Designing a nanobody against a bacterial nucleotidyltransferase domain protein

The target is a bacterial nucleotidyltransferase domain-containing protein, or possibly one domain of it: MISDDIREELINGLREILSEKLDSIILYGSFARGDATSESDVDIALIINTSLNDDMRNAFLHWNALMDLKYEKVFSIVDIEREQIDKWGSVLPFYKNVKNEGIVLWKAA

The binder is a nanobody (VHH) that starts as: QLQLVESGGGLVQAGGSLRLSCTASGSSNMMGWFRQGPGKEREFVAVILVLSGTTYYVDSVKGRFTISRDNAKNTLYLQMNSLKSEDTAVYYCAAFRATLDDDYFYWGKGTRVTVSS

Predicted structure:
Amino acid sequence: MISDDIREELINGLREILSEKLDSIILYGSFARGDATSESDVDIALIINTSLNDDMRNAFLHWNALMDLKYEKVFSIVDIEREQIDKWGSVLPFYKNVKNEGIVLWKAA
Amino acid sequence: QLQLVESGGGLVQAGGSLRLSCTASGSSNMMGWFRQGPGKEREFVAVILVLSGTTYYVDSVKGRFTISRDNAKNTLYLQMNSLKSEDTAVYYCAAFRATLDDDYFYWGKGTRVTVSS
Repeated sequence: MISDDIREELINGLREILSEKLDSIILYGSFARGDATSESDVDIALIINTSLNDDMRNAFLHWNALMDLKYEKVFSIVDIEREQIDKWGSVLPFYKNVKNEGIVLWKAA
Repeated sequence: QLQLVESGGGLVQAGGSLRLSCTASGSSNMMGWFRQGPGKEREFVAVILVLSGTTYYVDSVKGRFTISRDNAKNTLYLQMNSLKSEDTAVYYCAAFRATLDDDYFYWGKGTRVTVSS
């Protein structure tokens, strides 16, 4: 389990930067399974409603680097278009894993 | 088009203080300061997330610089204390604005800060 402080900052930062393009934030990987160590990456999947242009991706990547430095951890954050996970979520192994083991940290209404 | 206008730069002796201002013509999601010293690449100084007020700083300025924002005036500030000669640079205001259709970074023209020994 990641700390409540890290969870809140992660959710708030992603929502501020991605704004209306963000559908949901999903924790997966070792932290979701409960077998994370102090050396484990924090694996995050973002479900997005539309693709990110270069400026938004750069804003997001810059903030991601600041989070990594602040917490001395790797926040491994990948974005998945909602249409793609809806279409391939039962077929492609990565999408299946996100859907099956993922913990929803935040979801748009 | 978001316009960013910096002010407050000038000449200051080492150990002194300056406050930079940047007035934005509209709203944004994230605002910050970057700087470019003589013969150097532009580097990150500080950023603030507009809604939460969360701030981030480059290590070399932590404890000396404070980024803040007046939401009503769309004005970003950088309070610079205990200035050092290495802080000499052109300081640029930057903003990121996300919309439904387009997402853009905007940059000001910069304000020069010179720290004399």

The target's site is mostly helical and draws on two stretches, Glu9 to Lys21 and Asn53 to Lys70. Numbering is sequential along each chain and follows no antibody scheme. All structures and outcomes here are computed, and none has been confirmed by experiment. Each round makes replacements in the parent sequence, the best design so far, and is judged against it.

1. Binder Tyr56 hydrogen-bonds to target Glu9 and Trp63, while binder Asp103 forms a salt bridge with target Lys21. Does predicted binding survive Y56F and D103L intact? No, it weakens greatly, and no reliable pose emerges. Losing the tyrosine hydroxyl may be responsible, but neither replacement is tested alone.

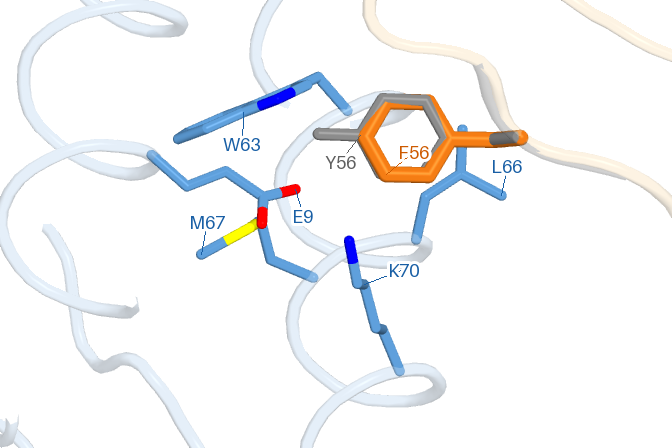
Y56F overlaid on the parent pose near target Glu9 and Trp63, with the old side chain gray, the new one orange and target residues blue. In every panel, a dashed line is a polar contact in that particular model; the text counts only contacts that most of the models share.

2. Binder Ser52 hydrogen-bonds to target Glu16 through both backbone and side chain. How is predicted binding affected by S52N? Very negatively. The complex becomes uncertain, perhaps because the longer amide cannot fit where the small hydroxyl meets the carboxylate.

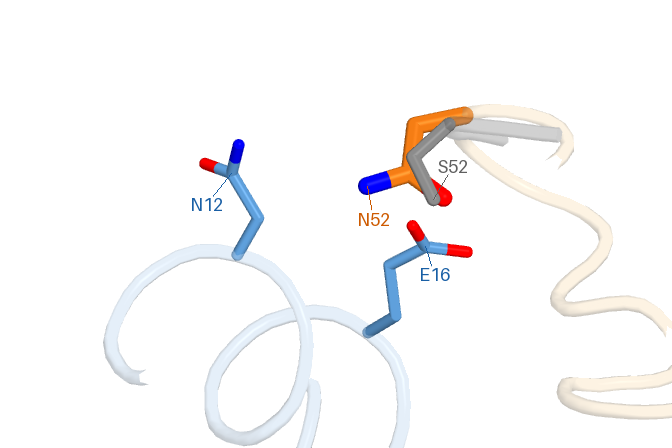
S52N overlaid on the parent pose, beside target Asn12 and Glu16.

3. Binder Asn29 hydrogen-bonds to the backbone of target Glu16, and binder Leu100 rests against target Glu20. Are N29I and L100F a help, a hindrance, or neither? A hindrance to predicted binding, with no dependable placement. Isoleucine's side chain cannot hydrogen-bond, which may contribute.

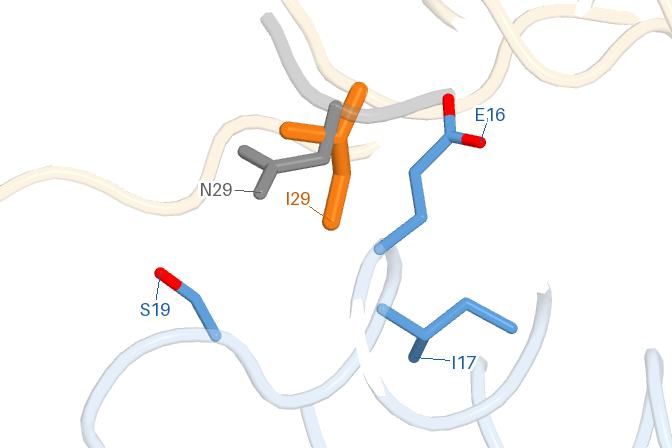
N29I near target Glu16, Ile17 and Ser19.

4. Binder Val50 and Leu51 both make backbone hydrogen bonds to target Glu16. Does modelled binding withstand V50H and L51H? No, it falls sharply, leaving the pose in doubt. Two histidines may distort the loop that cradles the glutamate.

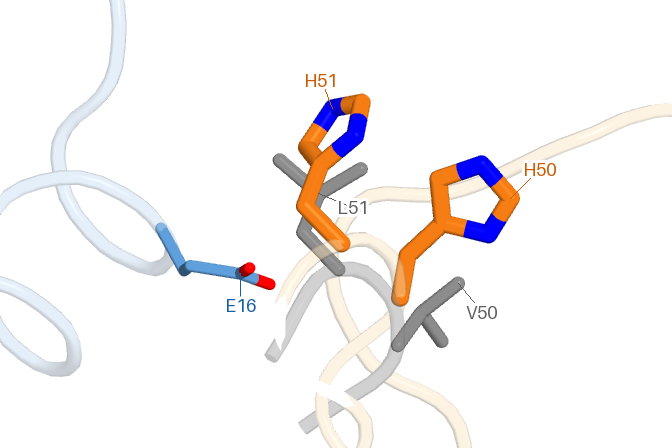
V50H and L51H beside target Glu16.

5. Binder Leu51 also leans on target Glu16, while binder Asp102 only grazes target Asn53. How do L51F and D102S affect predicted binding? Very negatively, and no clear pose results. The ring may crowd the loop, though the lost aspartate could matter too.

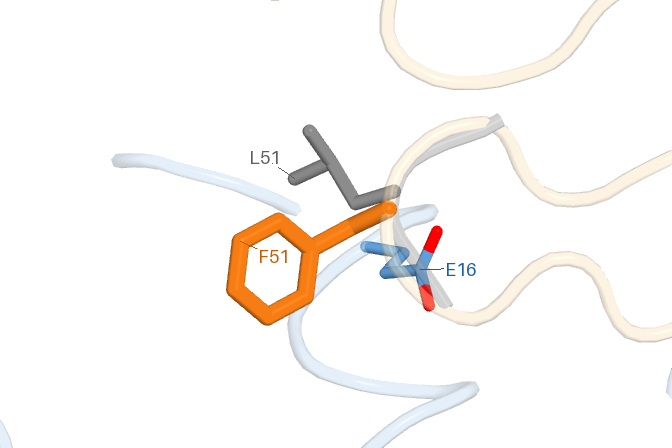
L51F beside target Glu16.

6. Binder Thr54 touches target Glu9, and binder Phe105 lies across target Asp55, Asn58 and Ala59. What is the verdict on T54N with F105Y? A help to predicted binding, so both enter the parent sequence. Those contacts persist, and binder Tyr105 adds packing and a hydrogen bond with target His62. Its hydroxyl may explain the gain, but the credit cannot be divided.

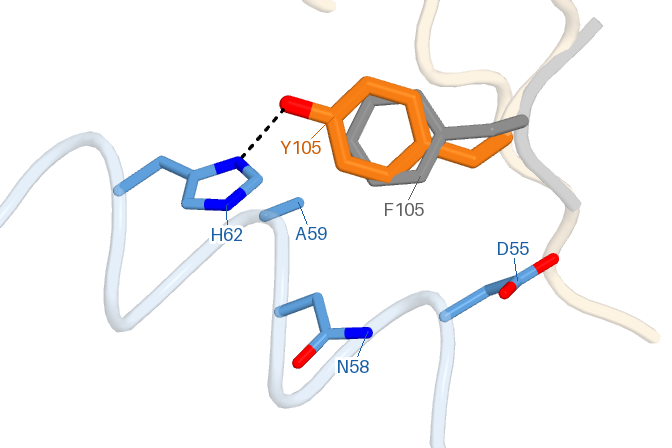
F105Y with target Asp55, Asn58, Ala59 and His62.

7. Binder Asp103 pairs with target Lys21, and binder Tyr105 reaches from target Asp55 to His62. Does predicted binding survive D103S and Y105A? Yes, roughly intact, though the parent sequence stays unchanged. Binder Ser103 trades the salt bridge for a hydrogen bond to target Asn53, and binder Ala105 holds only target Asp55. Either the lost contacts matter little or the two effects cancel.

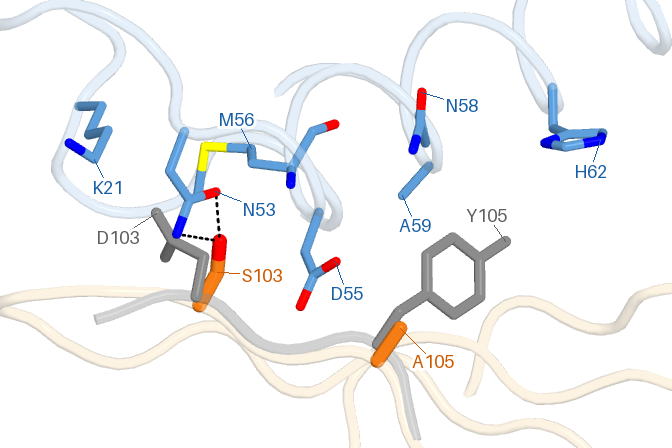
D103S and Y105A with target Lys21, Asn53, Asp55 and His62.

8. Binder Leu49 nestles against target Glu16, Ile17 and Trp63. How does modelled binding respond to L49R? Very badly, with no trustworthy pose. Despite the nearby glutamate, a long charged side chain probably suits this largely hydrophobic spot poorly.

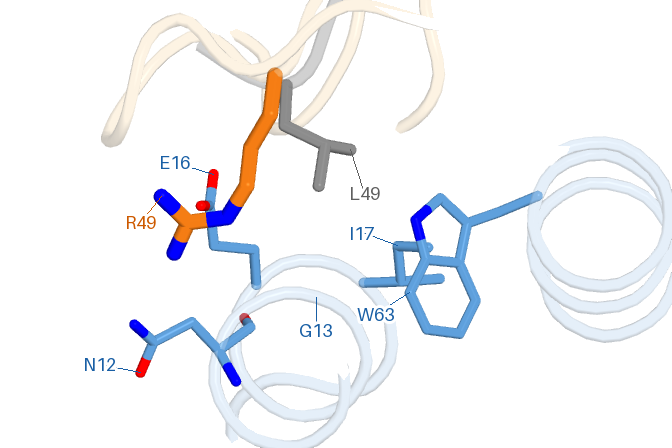
L49R overlaid on the parent pose, near target Glu16, Ile17 and Trp63.

9. Binder Met30 touches target Ile17 and Ala59, and binder Val47 touches target Leu66. Do M30F and V47Y help or hinder? They greatly hinder predicted binding, and the docking becomes uncertain. One or both rings may be too bulky to lie against the helices.

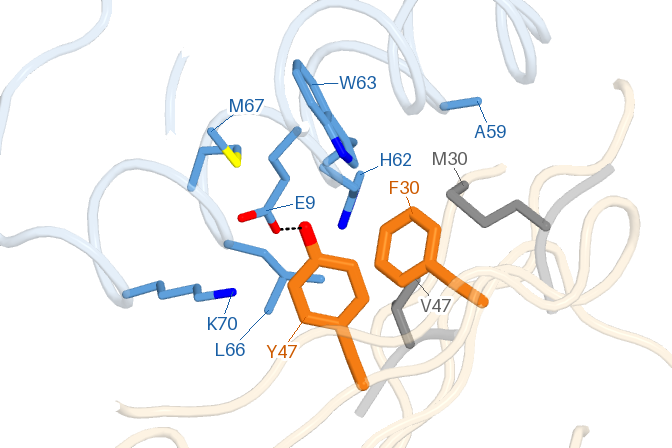
M30F and V47Y with target Ala59, His62, Trp63 and Leu66.

10. Binder Tyr56 sits among target Glu9, Trp63, Leu66, Met67 and Lys70, while binder Tyr105 bonds to target Asp55 and His62. Does predicted binding hold up under Y56W and Y105N? No, it drops steeply, without a convincing pose. Tryptophan is larger and lacks the hydroxyl, a plausible cause, though Y105N may share the blame.

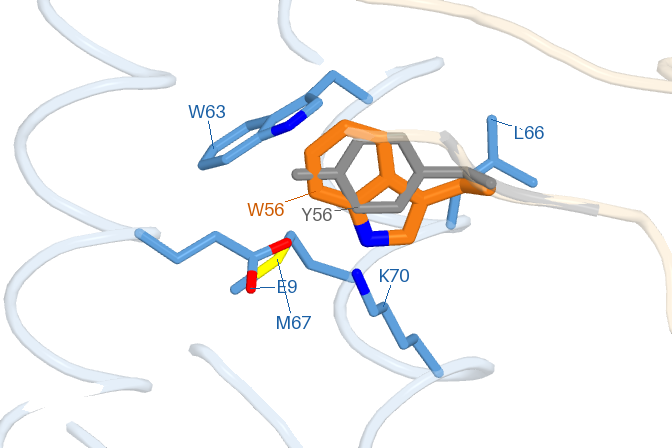
Y56W overlaid on the parent pose, among target Glu9, Trp63 and Leu66.

11. Binder Asn29 bonds to the backbone of target Glu16, and binder Ala98 brushes target Ile17, Ser19 and Met56. How is predicted binding affected by N29A and A98E? Very negatively, and the placement is unreliable. Removing a hydrogen bond and putting a charge near nonpolar residues could each be costly.

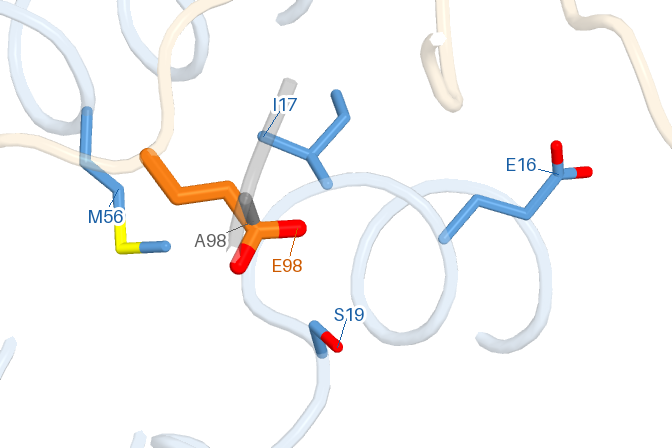
A98E overlaid on the parent pose, near target Ile17, Ser19 and Met56.

12. Binder Asn29 holds target Glu16 by its backbone, and binder Tyr105 lies along the helix bearing target Asp55. Are N29H and Y105K a help, a hindrance, or neither? A large hindrance to modelled binding. Binder His29 makes only glancing contact, and binder Lys105 merely rests on target Asp55. The pose shifts and binder Tyr56 loses its hydrogen bond to target Trp63, suggesting that the disruption spreads across the interface.

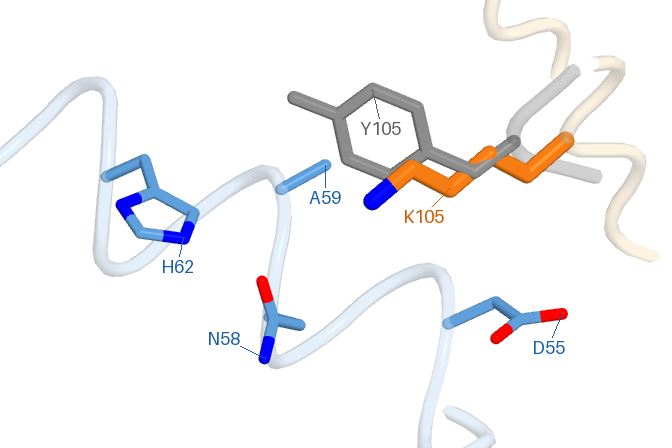
Y105K with target Asp55, Asn58, Ala59 and His62.

13. Binder Tyr56 both packs against and hydrogen-bonds to target Glu9 and Trp63. Does predicted binding survive Y56D intact? No, it weakens severely, and no credible pose remains. Aspartate probably leaves the ring's space empty while bringing negative charge toward target Glu9.

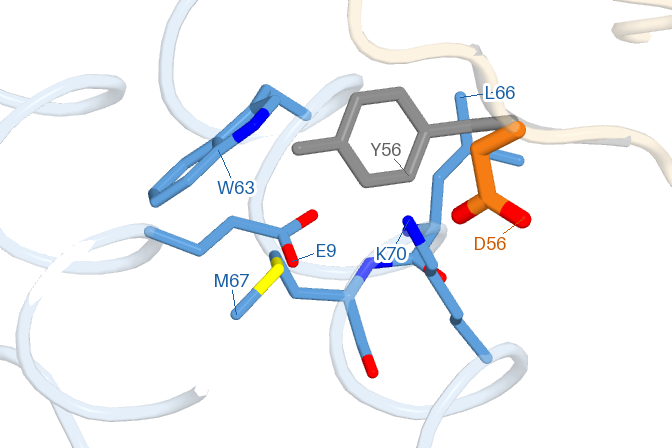
Y56D overlaid on the parent pose, among target Glu9, Trp63 and Lys70.

14. Binder Leu100 lies against target Glu20, and binder Asp103 contacts target Lys21, Asn53 and Met56. How do L100S and D103S affect predicted binding? Positively, and both join the parent sequence. Binder Ser100 scarcely reaches target Glu20, while binder Ser103 loses the salt bridge but keeps the other contacts. These contacts do not explain the gain; small polar residues may simply suit this loop.

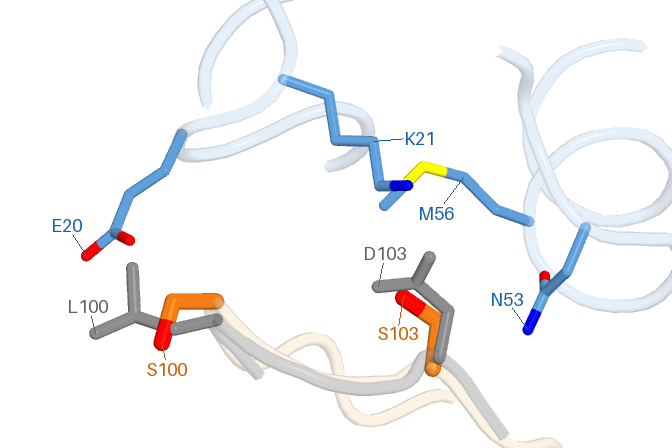
L100S and D103S with target Glu20, Lys21, Asn53 and Met56.

15. Binder Tyr105 now covers target Asp55, Asn58 and Ala59. What is the verdict on Y105V? A hindrance to predicted binding. Valine keeps the backbone bond and packing with target Asp55 but misses the other two. The ring's reach therefore seems useful, and D103S may have masked its loss in round 7.

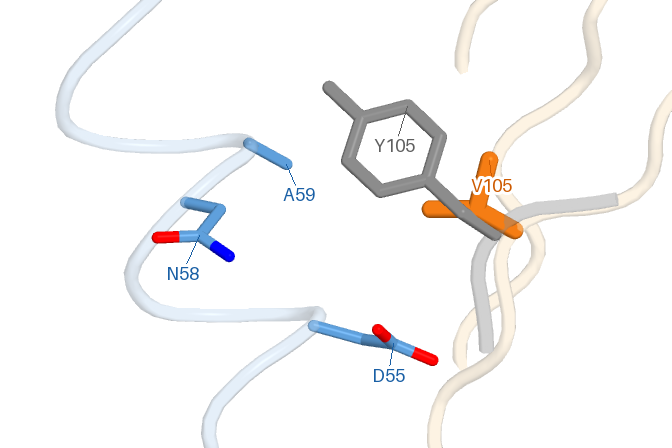
Y105V with target Asp55, Asn58 and Ala59.

16. Binder Leu51 contacts target Glu16, and binder Tyr56 bridges target Glu9 and Trp63. Does modelled binding withstand L51Y and Y56W? No, it declines greatly, with the pose unresolved. Extra bulk at either position may be the cause, but neither replacement is isolated.

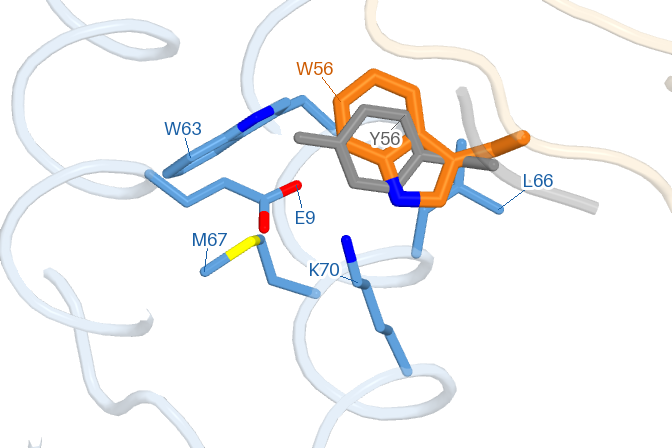
Y56W among target Glu9, Trp63, Leu66, Met67 and Lys70.

17. Binder Phe96 presses against target Ile17, Asp55, Met56 and Ala59. How is predicted binding affected by F96Y? Positively, so it enters the parent sequence. Tyrosine keeps that packing, except with target Asp55, and hydrogen-bonds to the backbone of target Ile17. The hydroxyl likely adds a polar anchor while the ring still covers the hydrophobic patch.

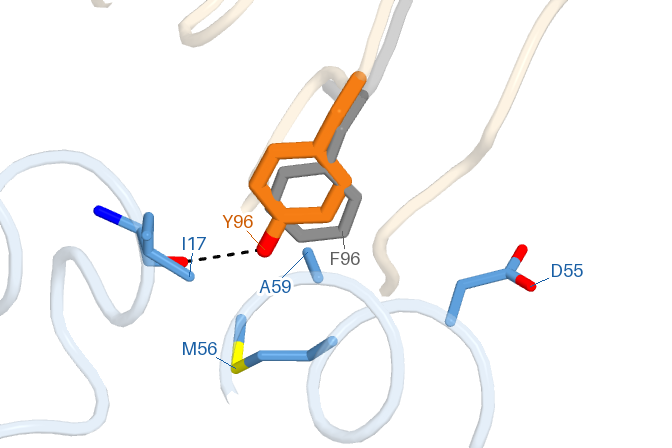
F96Y with target Ile17, Asp55, Met56 and Ala59.

18. Binder Asn29 and Leu51 both hydrogen-bond to target Glu16, and the leucine also packs against it. Do N29S and L51G help or hinder? They hinder predicted binding. Binder Ser29 loses its bond, and binder Gly51 keeps only the backbone one. Both residues may be too small to replace the former contacts.

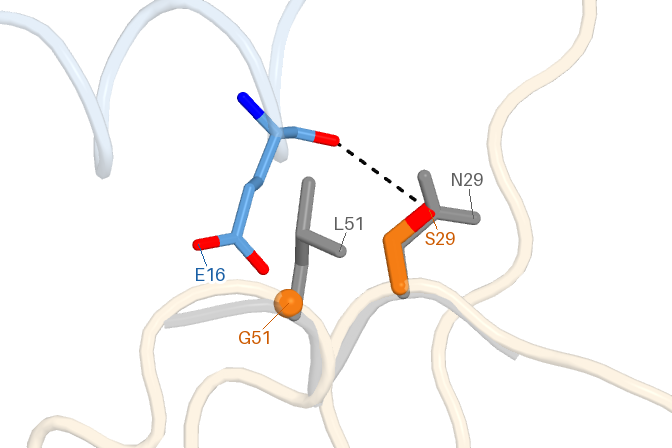
N29S and L51G beside target Glu16.

19. The amide of binder Asn29 bonds to the backbone of target Glu16. Does predicted binding survive N29K intact? No, it weakens greatly. Lysine lies against target Glu16 without that bond, suggesting that hydrogen-bond geometry matters more here than opposite charge.

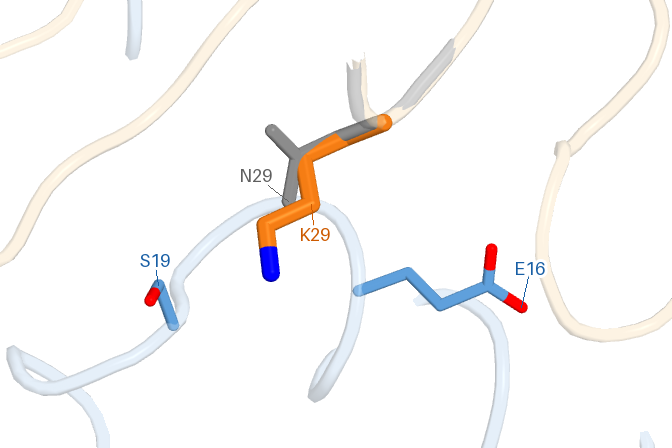
N29K near target Glu16 and Ser19.

The best design comes from round 17 and carries T54N, F96Y, L100S, D103S and F105Y. Its interface is confidently modelled, and its predicted binding is far better than at the start: QLQLVESGGGLVQAGGSLRLSCTASGSSNMMGWFRQGPGKEREFVAVILVLSGNTYYVDSVKGRFTISRDNAKNTLYLQMNSLKSEDTAVYYCAAYRATSDDSYYYWGKGTRVTVSS

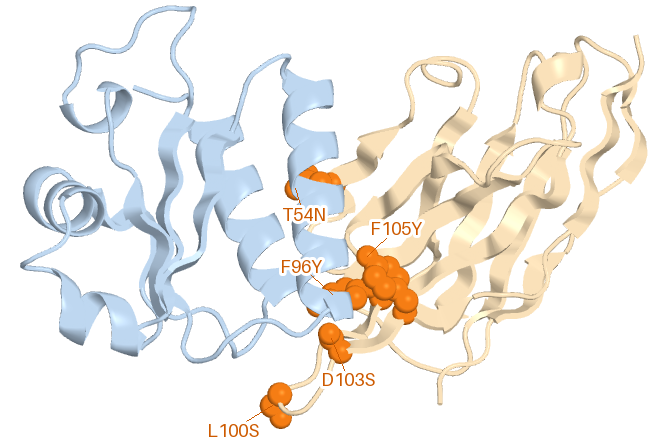
The final complex, with the target pale blue, the binder pale orange and side chains that differ from the start as orange spheres.

The predictions favor a binder that surrounds target Glu16 with hydrogen bonds, from the amide of binder Asn29, the hydroxyl of binder Ser52 and the backbone of binder positions 50 to 52. They also favor leucine at binder positions 49 and 51, the first lying against target Trp63.

Tyrosines carry much of the remaining modelled interface, each combining ring packing with hydrogen bonding. Binder Tyr56 engages target Glu9 and Trp63, binder Tyr96 reaches the backbone of target Ile17, and binder Tyr105 covers target Asp55 and Ala59. Serines at binder positions 100 and 103 are favored as a pair, and the salt bridge to target Lys21 appears dispensable.

On the binder, the predictions argue against lysine at 29, arginine at 49, asparagine at 52, aspartate at 56 and valine at 105. Added bulk at 30, 47, 50, 51 or 56 also looks risky, although that evidence comes only from paired replacements.